# A nanobody against a Streptomyces carrier domain

The surface this nanobody covered, on the carrier domain of a Streptomyces protein, was a helix with an exposed hydrophobic face, flanked by loops and acidic side chains. Every structure and binding effect described here was a computational prediction rather than a measurement.

Target sequence: MEETWDPEFEETLRAFLPDMNPEDVLSPDTDLVLAGLNSIGTVELLLALENRYEVAVPDEFLESSMFGTPASLWKVFSGLRSSD

Starting nanobody: QVQLQESGGGLVQAGGSLRLSCAASGTFFKINLMGWYRQAPGKERELVASILGSDLTAYADSVKGRFTISRDNAKNTVYLQMNSLKPEDTAVYYCAVRVGLDDNPGRFYWYWGQGTQVTVSS

Predicted structure:
């Protein structure tokens, strides 16, 4: 299976990807910059996801590579939730 | 507690420059995000520029190349250098910081400045 994230993650992420069509598949290796994620969008996406999952991402995870693909981004948020 | 002191706004002609500053003081472990938001009349507040974590800078596309965010860690101060100003940059500009009050990595708090008016005349 190529995707492991929940529908709420994908819904939130797509709001920041204006160059994707609704019918395009969001795959784990989709290049988010090519899909339209800009530098302000990375900050606003982070804040939107933190709000949705009620977590705060620690500084040590805040690297540009985190925002490269859906997989790299989901890895951080799924890891912060894993102790449920 | 954290206090924010904003300065540098005002009236300027199109093509001119302004430099905003915002000094954070008080008791905190670290500042995780420093940035500037703006709100023009009848519009939603938007993030203009930020420094996230240690050095991740971000700019709204509308200001990229014209505005530069920077910080002086010794003074806990963030600056926004605004060059080549346009009438559409007219707004109230708000300094915003997100801080940790202890070394708990999962707990951050937001503090906001009172806002400073920037008016760019044509």
């Amino acid at each position: 299976m190529e995707e492991t994230w929940d529908p709420e993650f994908e819904e939130t992420l797509r709001a920041f990807l204006p160059d994707m069509n609704p019918e395009d598949v969001l795959s784990p290796d989709t290049d988010l910059v090519l899909a339209g994620l800009n530098s302000i969008g990375t900050v606003e996406l982070l804040l939107a996801l933190e709000n949705r999952y009620e977590v705060a991402v620690p500084d040590e995870f805040l690297e540009s590579s985190m925002f490269g693909t859906p997989a790299s981004l989901w890895k951080v948020f799924s890891g912060l939730r894993s102790s449920d | 507690q954290v206090q924010l002191q904003e300065s540098g706004g005002g009236l300027v002609q199109a093509g001119g420059s302004l430099r905003l500053s915002c000094a954070a003081s008080g008791t905190f472990f670290k500042i995780n995000l420093m940035g500037w938001y703006r709100q023009a009349p009848g519009k939603e507040r938007e993030l203009v520029a930020s420094i996230l974590g240690s050095d991740l800078t971000a700019y709204a596309d509308s200001v990229k190349g014209r505005f530069t965010i920077s910080r002086d860690n010794a003074k806990n101060t963030v600056y926004l250098q605004m060059n080549s100003l346009k009438p559409e940059d007219t707004a109230v500009y708000y300094c915003a910081v997100r801080v940790g009050l202890d070394d708990n990595p999962g707990r951050f708090y937001w503090y906001w400045g009172q806002g400073t008016q920037v008016t760019v005349s044509s």

Residues are numbered sequentially along each chain, without an antibody numbering scheme. At the start, the binder's CDR2 lay across target Ser39, Ile40, Leu46 and Leu62, while its framework Leu47 met target Ile40 and Val43. CDR1 reached target Asp59, and CDR3 reached target Leu47, Glu50 and Ala56. Each candidate was made from the best design so far, called the parent, and compared with it. Mutations always refer to the binder.

## CDR2 and the flanking loops

The binder with L52N/Y59W was predicted to fall far short of the parent, and it had no reliable docked position. In CDR2, Leu52 had rested on target Leu46 and Leu62, while Tyr59 had hydrogen-bonded through its backbone to target Ser39. A polar asparagine plausibly suited the leucine patch poorly, although the bulky tryptophan may also have contributed.

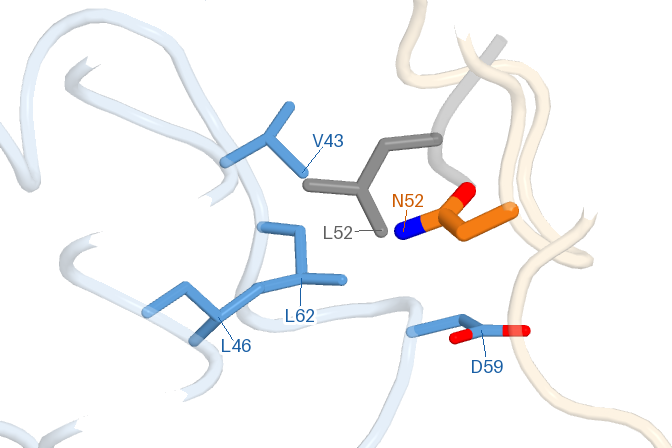
L52N is shown near target Val43, Leu46, Asp59 and Leu62, with the old side chain gray, the new one orange and target residues blue. Dashes in these pictures mark polar contacts in a single prediction; the text counts only contacts that most of the models share.

Once the binder acquired G53V/A58L, the modelled complex was much less stable, and its arrangement became uncertain. Gly53 had grazed target Asp59 and Leu62, and Ala58 had sat against target Ser39 and Ile40. Both mutations enlarged small CDR2 residues close to the target, so crowding at either was a reasonable suspicion.

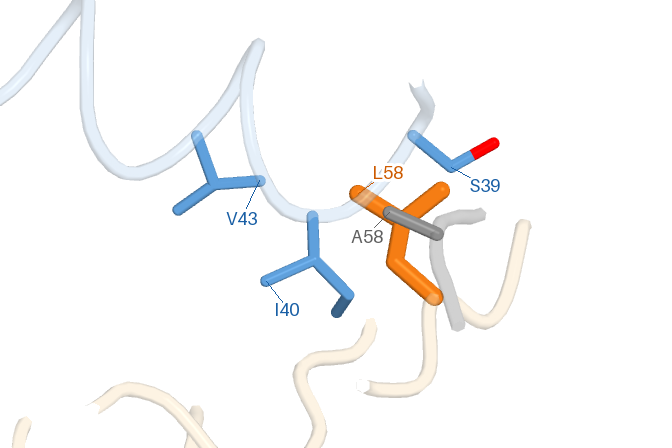
A58L is shown beside target Ser39, Ile40 and Val43.

For G53I/F108V, the computed effect on binding was strongly unfavorable, leaving no dependable model of the complex. Isoleucine again put a branched side chain where glycine had none. In CDR3, valine replaced the ring that had lain on target Ala56 and may have been too short to cover it.

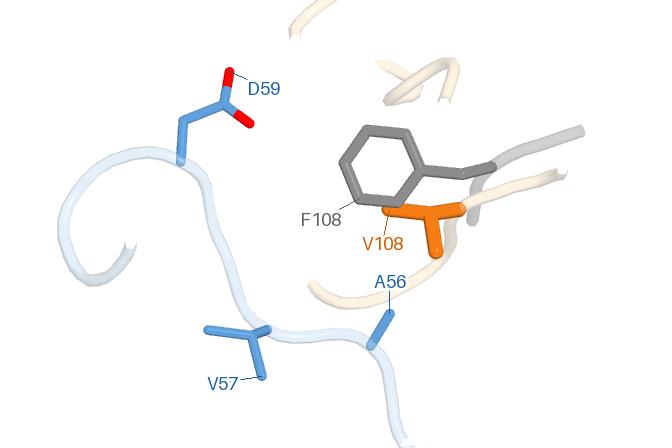
F108V is shown with target Ala56, Val57 and Asp59.

Bearing Y59L/R98T, the binder was predicted to bind far less strongly and could not be placed with confidence. Arg98 in CDR3 had formed a salt bridge with target Glu50, which a short, neutral threonine could not reproduce. That seemed the likelier cause, since leucine retained the backbone through which Tyr59 had bonded to target Ser39.

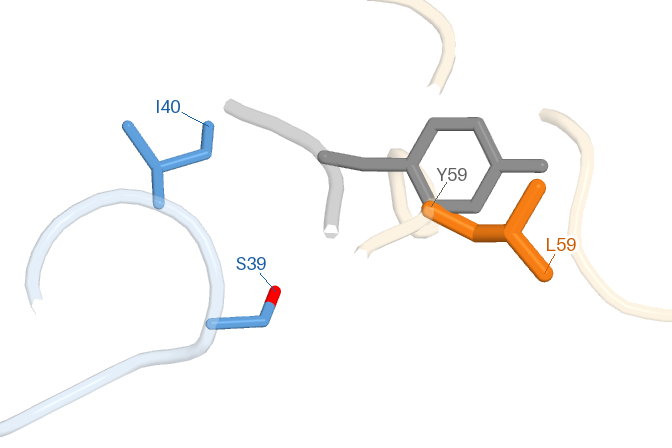
Y59L is shown near target Ser39 and Ile40.

With F29Y/T57I present, the binder's predicted hold on the target tightened. Neither position 29 in CDR1 nor position 57 in CDR2 touched the target consistently, before or after, so the contacts did not explain the gain. Both mutations were carried forward into a new parent.

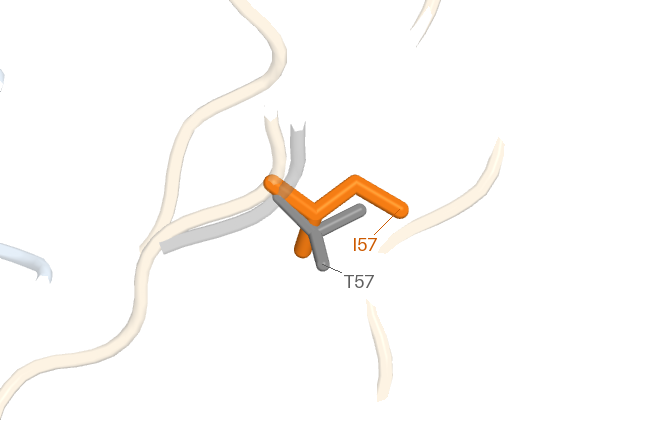
T57I is shown with no target residue close enough to draw.

## The helix and the acidic residues beside it

When A58P/F108Y was introduced into this parent, predicted binding declined. Pro58 kept alanine's contacts with target Ser39 and Ile40 and added Val43, while Tyr108 stayed on target Ala56. However, binder Leu52 gave up target Leu62 for Val43, perhaps because the rigid proline had shifted CDR2. Extra contact at a mutated site did not guarantee a better interface.

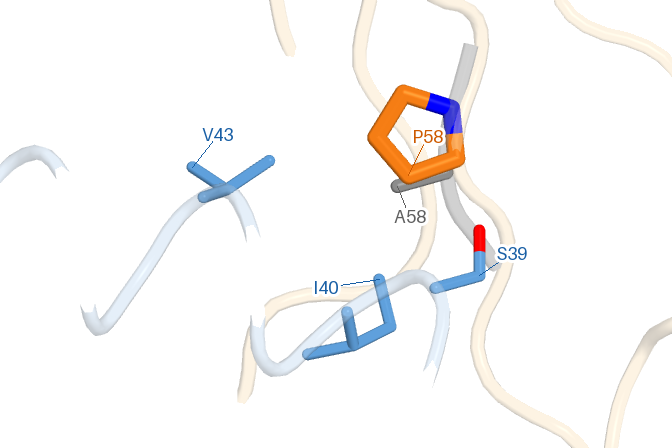
A58P is shown against target Ser39, Ile40 and Val43.

The binder with N32H/A58Y underperformed the parent in the prediction. Asn32 in CDR1 had hydrogen-bonded to target Asp59, whereas histidine bonded to Glu50 instead. Tyr58 lay on target Ser39, Thr42 and Val43 but lost Ile40. Either exchange of partners could have been costly.

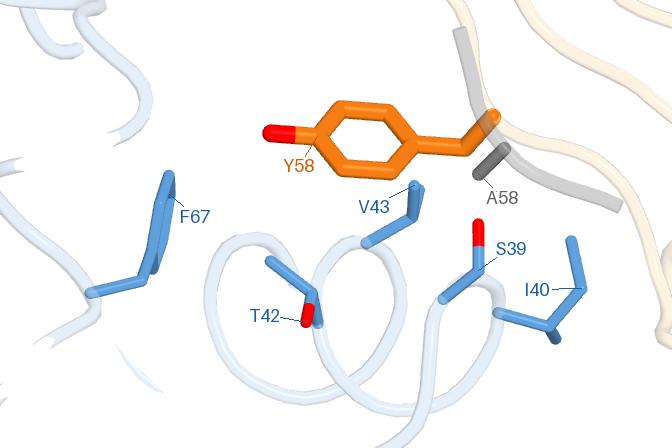
A58Y is shown with target Ser39, Ile40, Thr42, Val43 and Phe67.

Given L52P/R98L, the complex was expected to be far less stable, and no trustworthy binding geometry emerged. Proline replaced the leucine that had covered target Leu46 and Leu62, and it also constrained the backbone. Leucine at 98 removed the charge that had paired with target Glu50, so both packing and electrostatics may have suffered.

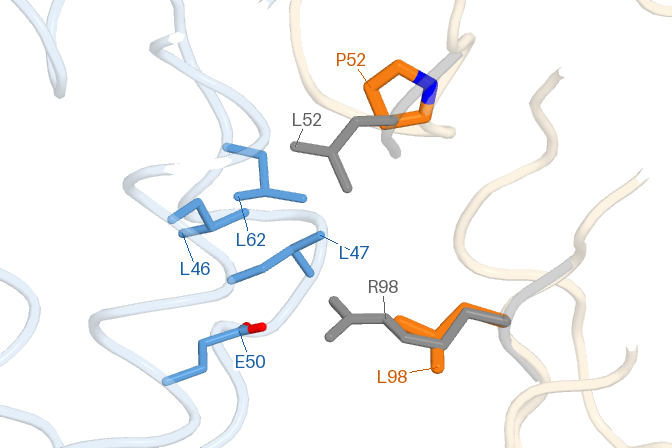
L52P/R98L is overlaid on the parent's pose, near target Leu46, Leu47, Glu50 and Leu62.

The predicted effect of G53E/L56T was severely unfavorable, with the docking left unresolved. Glutamate brought bulk and negative charge to a position beside target Asp59, where repulsion was plausible. Threonine shortened the CDR2 side chain that had leaned on target Leu62 and Glu63, and made it more polar.

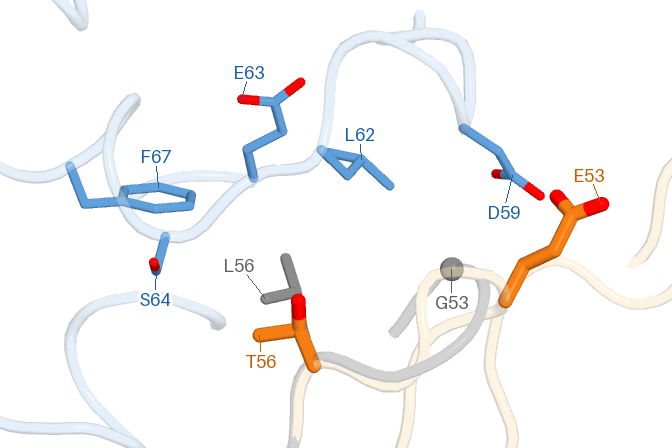
G53E/L56T is overlaid on the parent's pose, with target Asp59, Leu62, Glu63, Ser64 and Phe67.

Carrying Y59E/R107I, the binder bound with about the same predicted strength, and the parent was retained. Glu59 preserved the backbone hydrogen bond to target Ser39, suggesting that the tyrosine ring was dispensable. In CDR3, Ile107 lost arginine's faint contact with target Ala56. Binder Leu56 also left target Leu62 and Glu63, without an evident net cost.

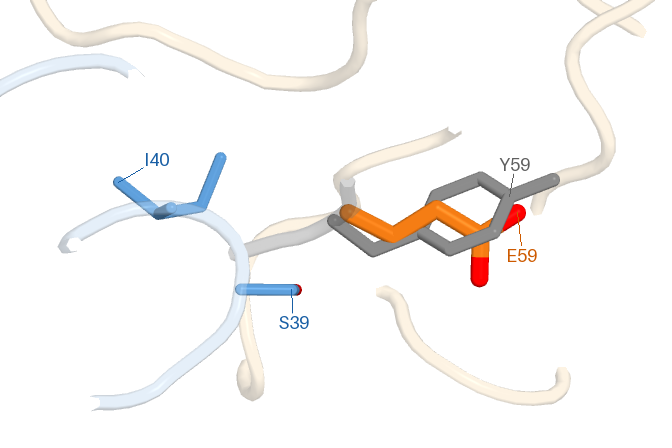
Y59E is shown beside target Ser39 and Ile40.

## Around target Leu62 and Asp59

With L52M/G53F in place, the computed hold loosened sharply, and the binder's position was no longer well defined. Methionine kept a hydrophobic side chain for target Leu46 and Leu62, but phenylalanine put a large ring where glycine had approached Asp59 and Leu62. The ring was the stronger suspect, though methionine was never tested alone.

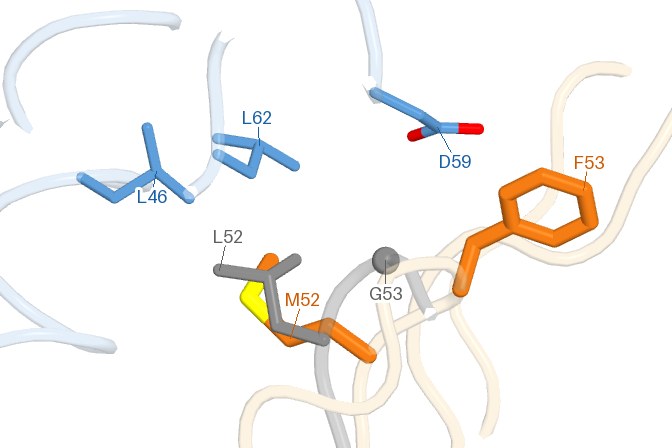
L52M/G53F is shown near target Leu46, Asp59 and Leu62.

When N32D/G53S entered the parent, predicted binding weakened. Asp32 lost the hydrogen bond to target Asp59, as might be expected between like charges. Ser53 bonded to Asp59 instead, and binder Ser54 settled against target Asp59 and Leu62. Meanwhile, binder Leu52 lost target Leu46 and Leu62, and binder Leu56 also lost Leu62. The new polar contact apparently did not repay these losses.

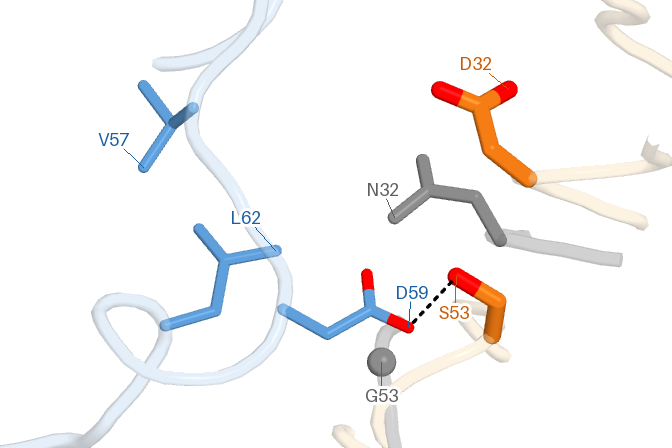
N32D/G53S is shown with target Val57, Asp59 and Leu62.

The binder with N32S/S50G was predicted to bind less well than the parent. Ser32 only brushed target Asp59, probably being too short to keep asparagine's hydrogen bond. In CDR2, Gly50 lost serine's light touch on target Val43, while binder Leu56 traded target Glu63 for Phe67.

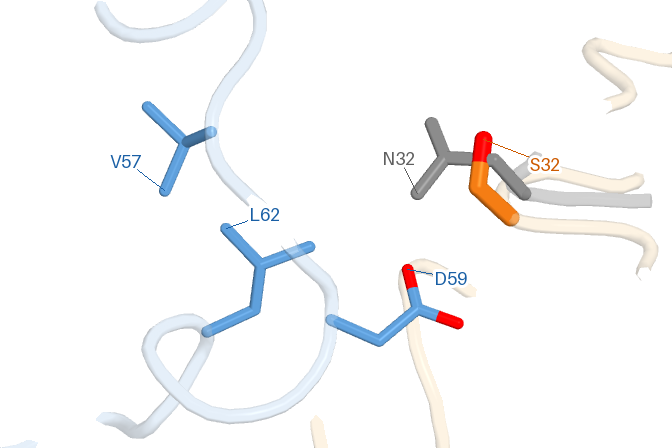
N32S is shown near target Val57, Asp59 and Leu62.

## The helical face and the CDR3 edge

Once the binder acquired L52Y/Y59Q, the modelled complex became more stable. Tyr52 kept leucine's packing on target Leu46 and Leu62, extended it to Leu47 and Glu50, and hydrogen-bonded to Glu50. A ring tipped with a hydroxyl appeared well suited to a hydrophobic patch with an acidic rim. Gln59 kept the backbone bond to target Ser39.

Elsewhere, binder Leu56 and Ala58 gained target Val43, and Arg98 gained a hydrogen bond to target Asn51. Binder Lys30 lost its salt bridge with target Asp59, binder Leu47 left target Val43, and Leu56 left target Leu62. The contacts pointed toward tyrosine as the source of the gain, but it was never isolated. Both mutations passed into the new parent.

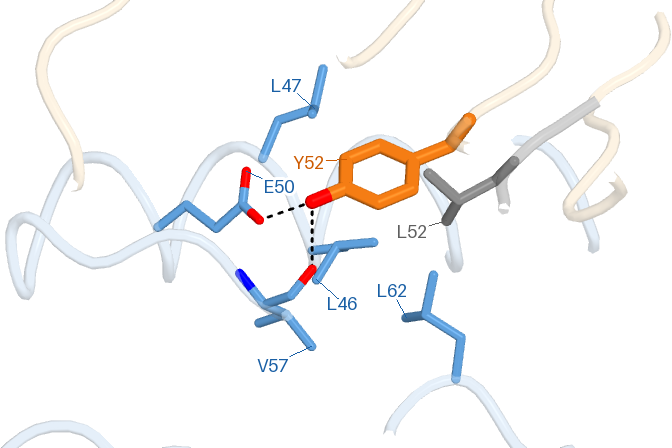
L52Y is shown among target Leu46, Leu47, Glu50, Val57 and Leu62.

For S50R/G106Q, the computed effect was heavily unfavorable, and no credible docked structure remained. Ser50 had lightly touched target Val43, and Gly106 in CDR3 had skimmed the target loop at Glu54, Val55 and Ala56. Either long side chain could have crowded the interface, and arginine also brought charge toward a hydrophobic surface.

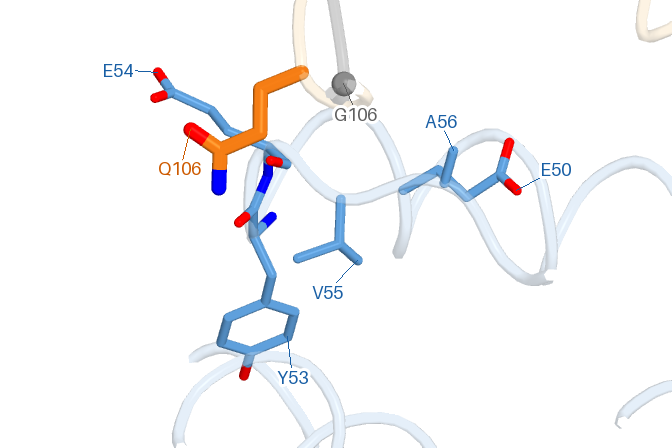
G106Q is overlaid on the parent's pose, beside target Glu50, Tyr53, Glu54, Val55 and Ala56.

Bearing L56Q/I57V, the binder was expected to bind much less strongly, and its placement was doubtful. Leu56 had packed against target Val43, while Ile57 had made only glancing contact with target Ser39 and Val43. The polar glutamine seemed more likely to be responsible than the slightly smaller valine, in keeping with the earlier candidate containing Thr56.

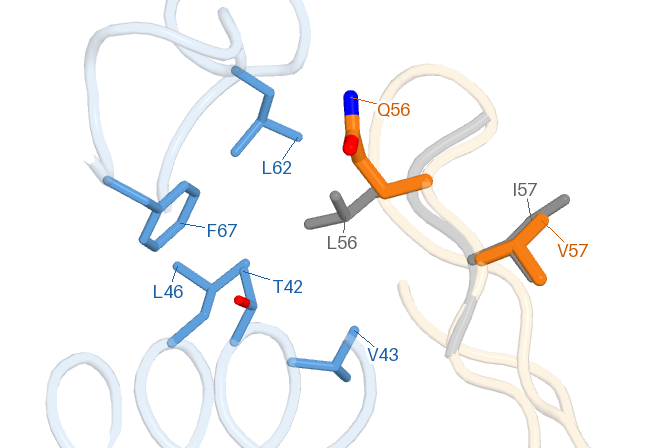
L56Q/I57V is overlaid on the parent's pose, with target Thr42, Val43, Leu46, Leu62 and Phe67.

With G100S/D102R present, the predicted hold tightened. Neither CDR3 position made lasting contact with the target before or after, but binder Phe108 gained packing on target Glu50 and Val55. A change in loop shape, or a more positive charge near an acidic target, might have helped, although the contacts established neither. Both mutations were kept.

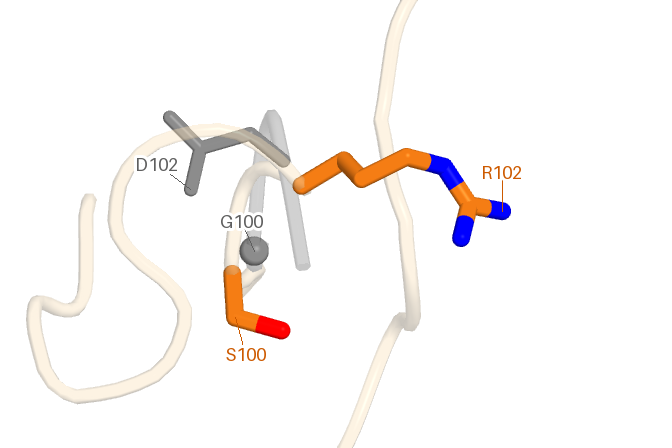
G100S/D102R is shown with no target residue close enough to draw.

## What the target wanted from a binder

The best design carried F29Y/L52Y/T57I/Y59Q/G100S/D102R. It was predicted to bind far better than the starting nanobody, and its interface was modelled with confidence.

Final nanobody: QVQLQESGGGLVQAGGSLRLSCAASGTFYKINLMGWYRQAPGKERELVASIYGSDLIAQADSVKGRFTISRDNAKNTVYLQMNSLKPEDTAVYYCAVRVSLRDNPGRFYWYWGQGTQVTVSS

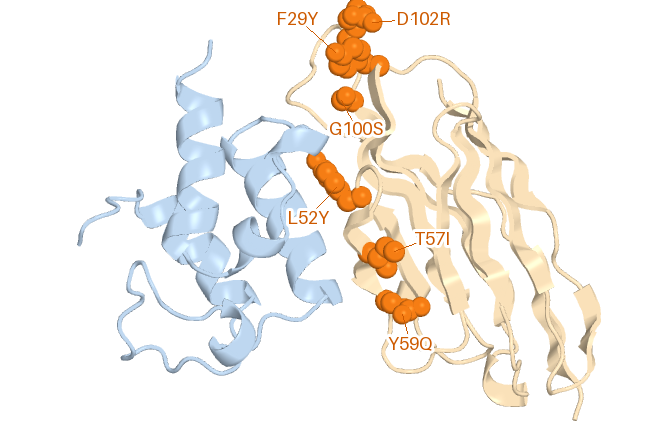
The whole final complex is shown with the target pale blue, the binder pale orange and the side chains that differ from the start as orange spheres.

The predictions favored hydrophobic cover for the target helix, with polar partners along its rim. In the final model, binder Tyr52 covered target Leu46, Leu47 and Leu62 and hydrogen-bonded to Glu50 and the backbone of Val57. Binder Arg98 supplied a long, positive side chain that paired with target Glu50 and bonded to Asn51 and the backbone of Leu47.

Around these, the favored design had nonpolar Leu56 on target Val43 and Phe67, small Ala58 on target Ile40 and Val43, and aromatic Phe108 on target Glu50, Val55 and Ala56. Binder Leu33 and Trp110 covered target Leu47, and binder Leu47 met target Ile40. Position 59 bonded to target Ser39 through its backbone and accepted tyrosine, glutamate or glutamine.

The predictions argued against any side chain at binder position 53, polar residues at 56, larger residues at 58, and replacing Asn32, Ser50 or Arg98. Because every candidate combined two mutations, these preferences remained inferences from recurring patterns rather than effects of single residues.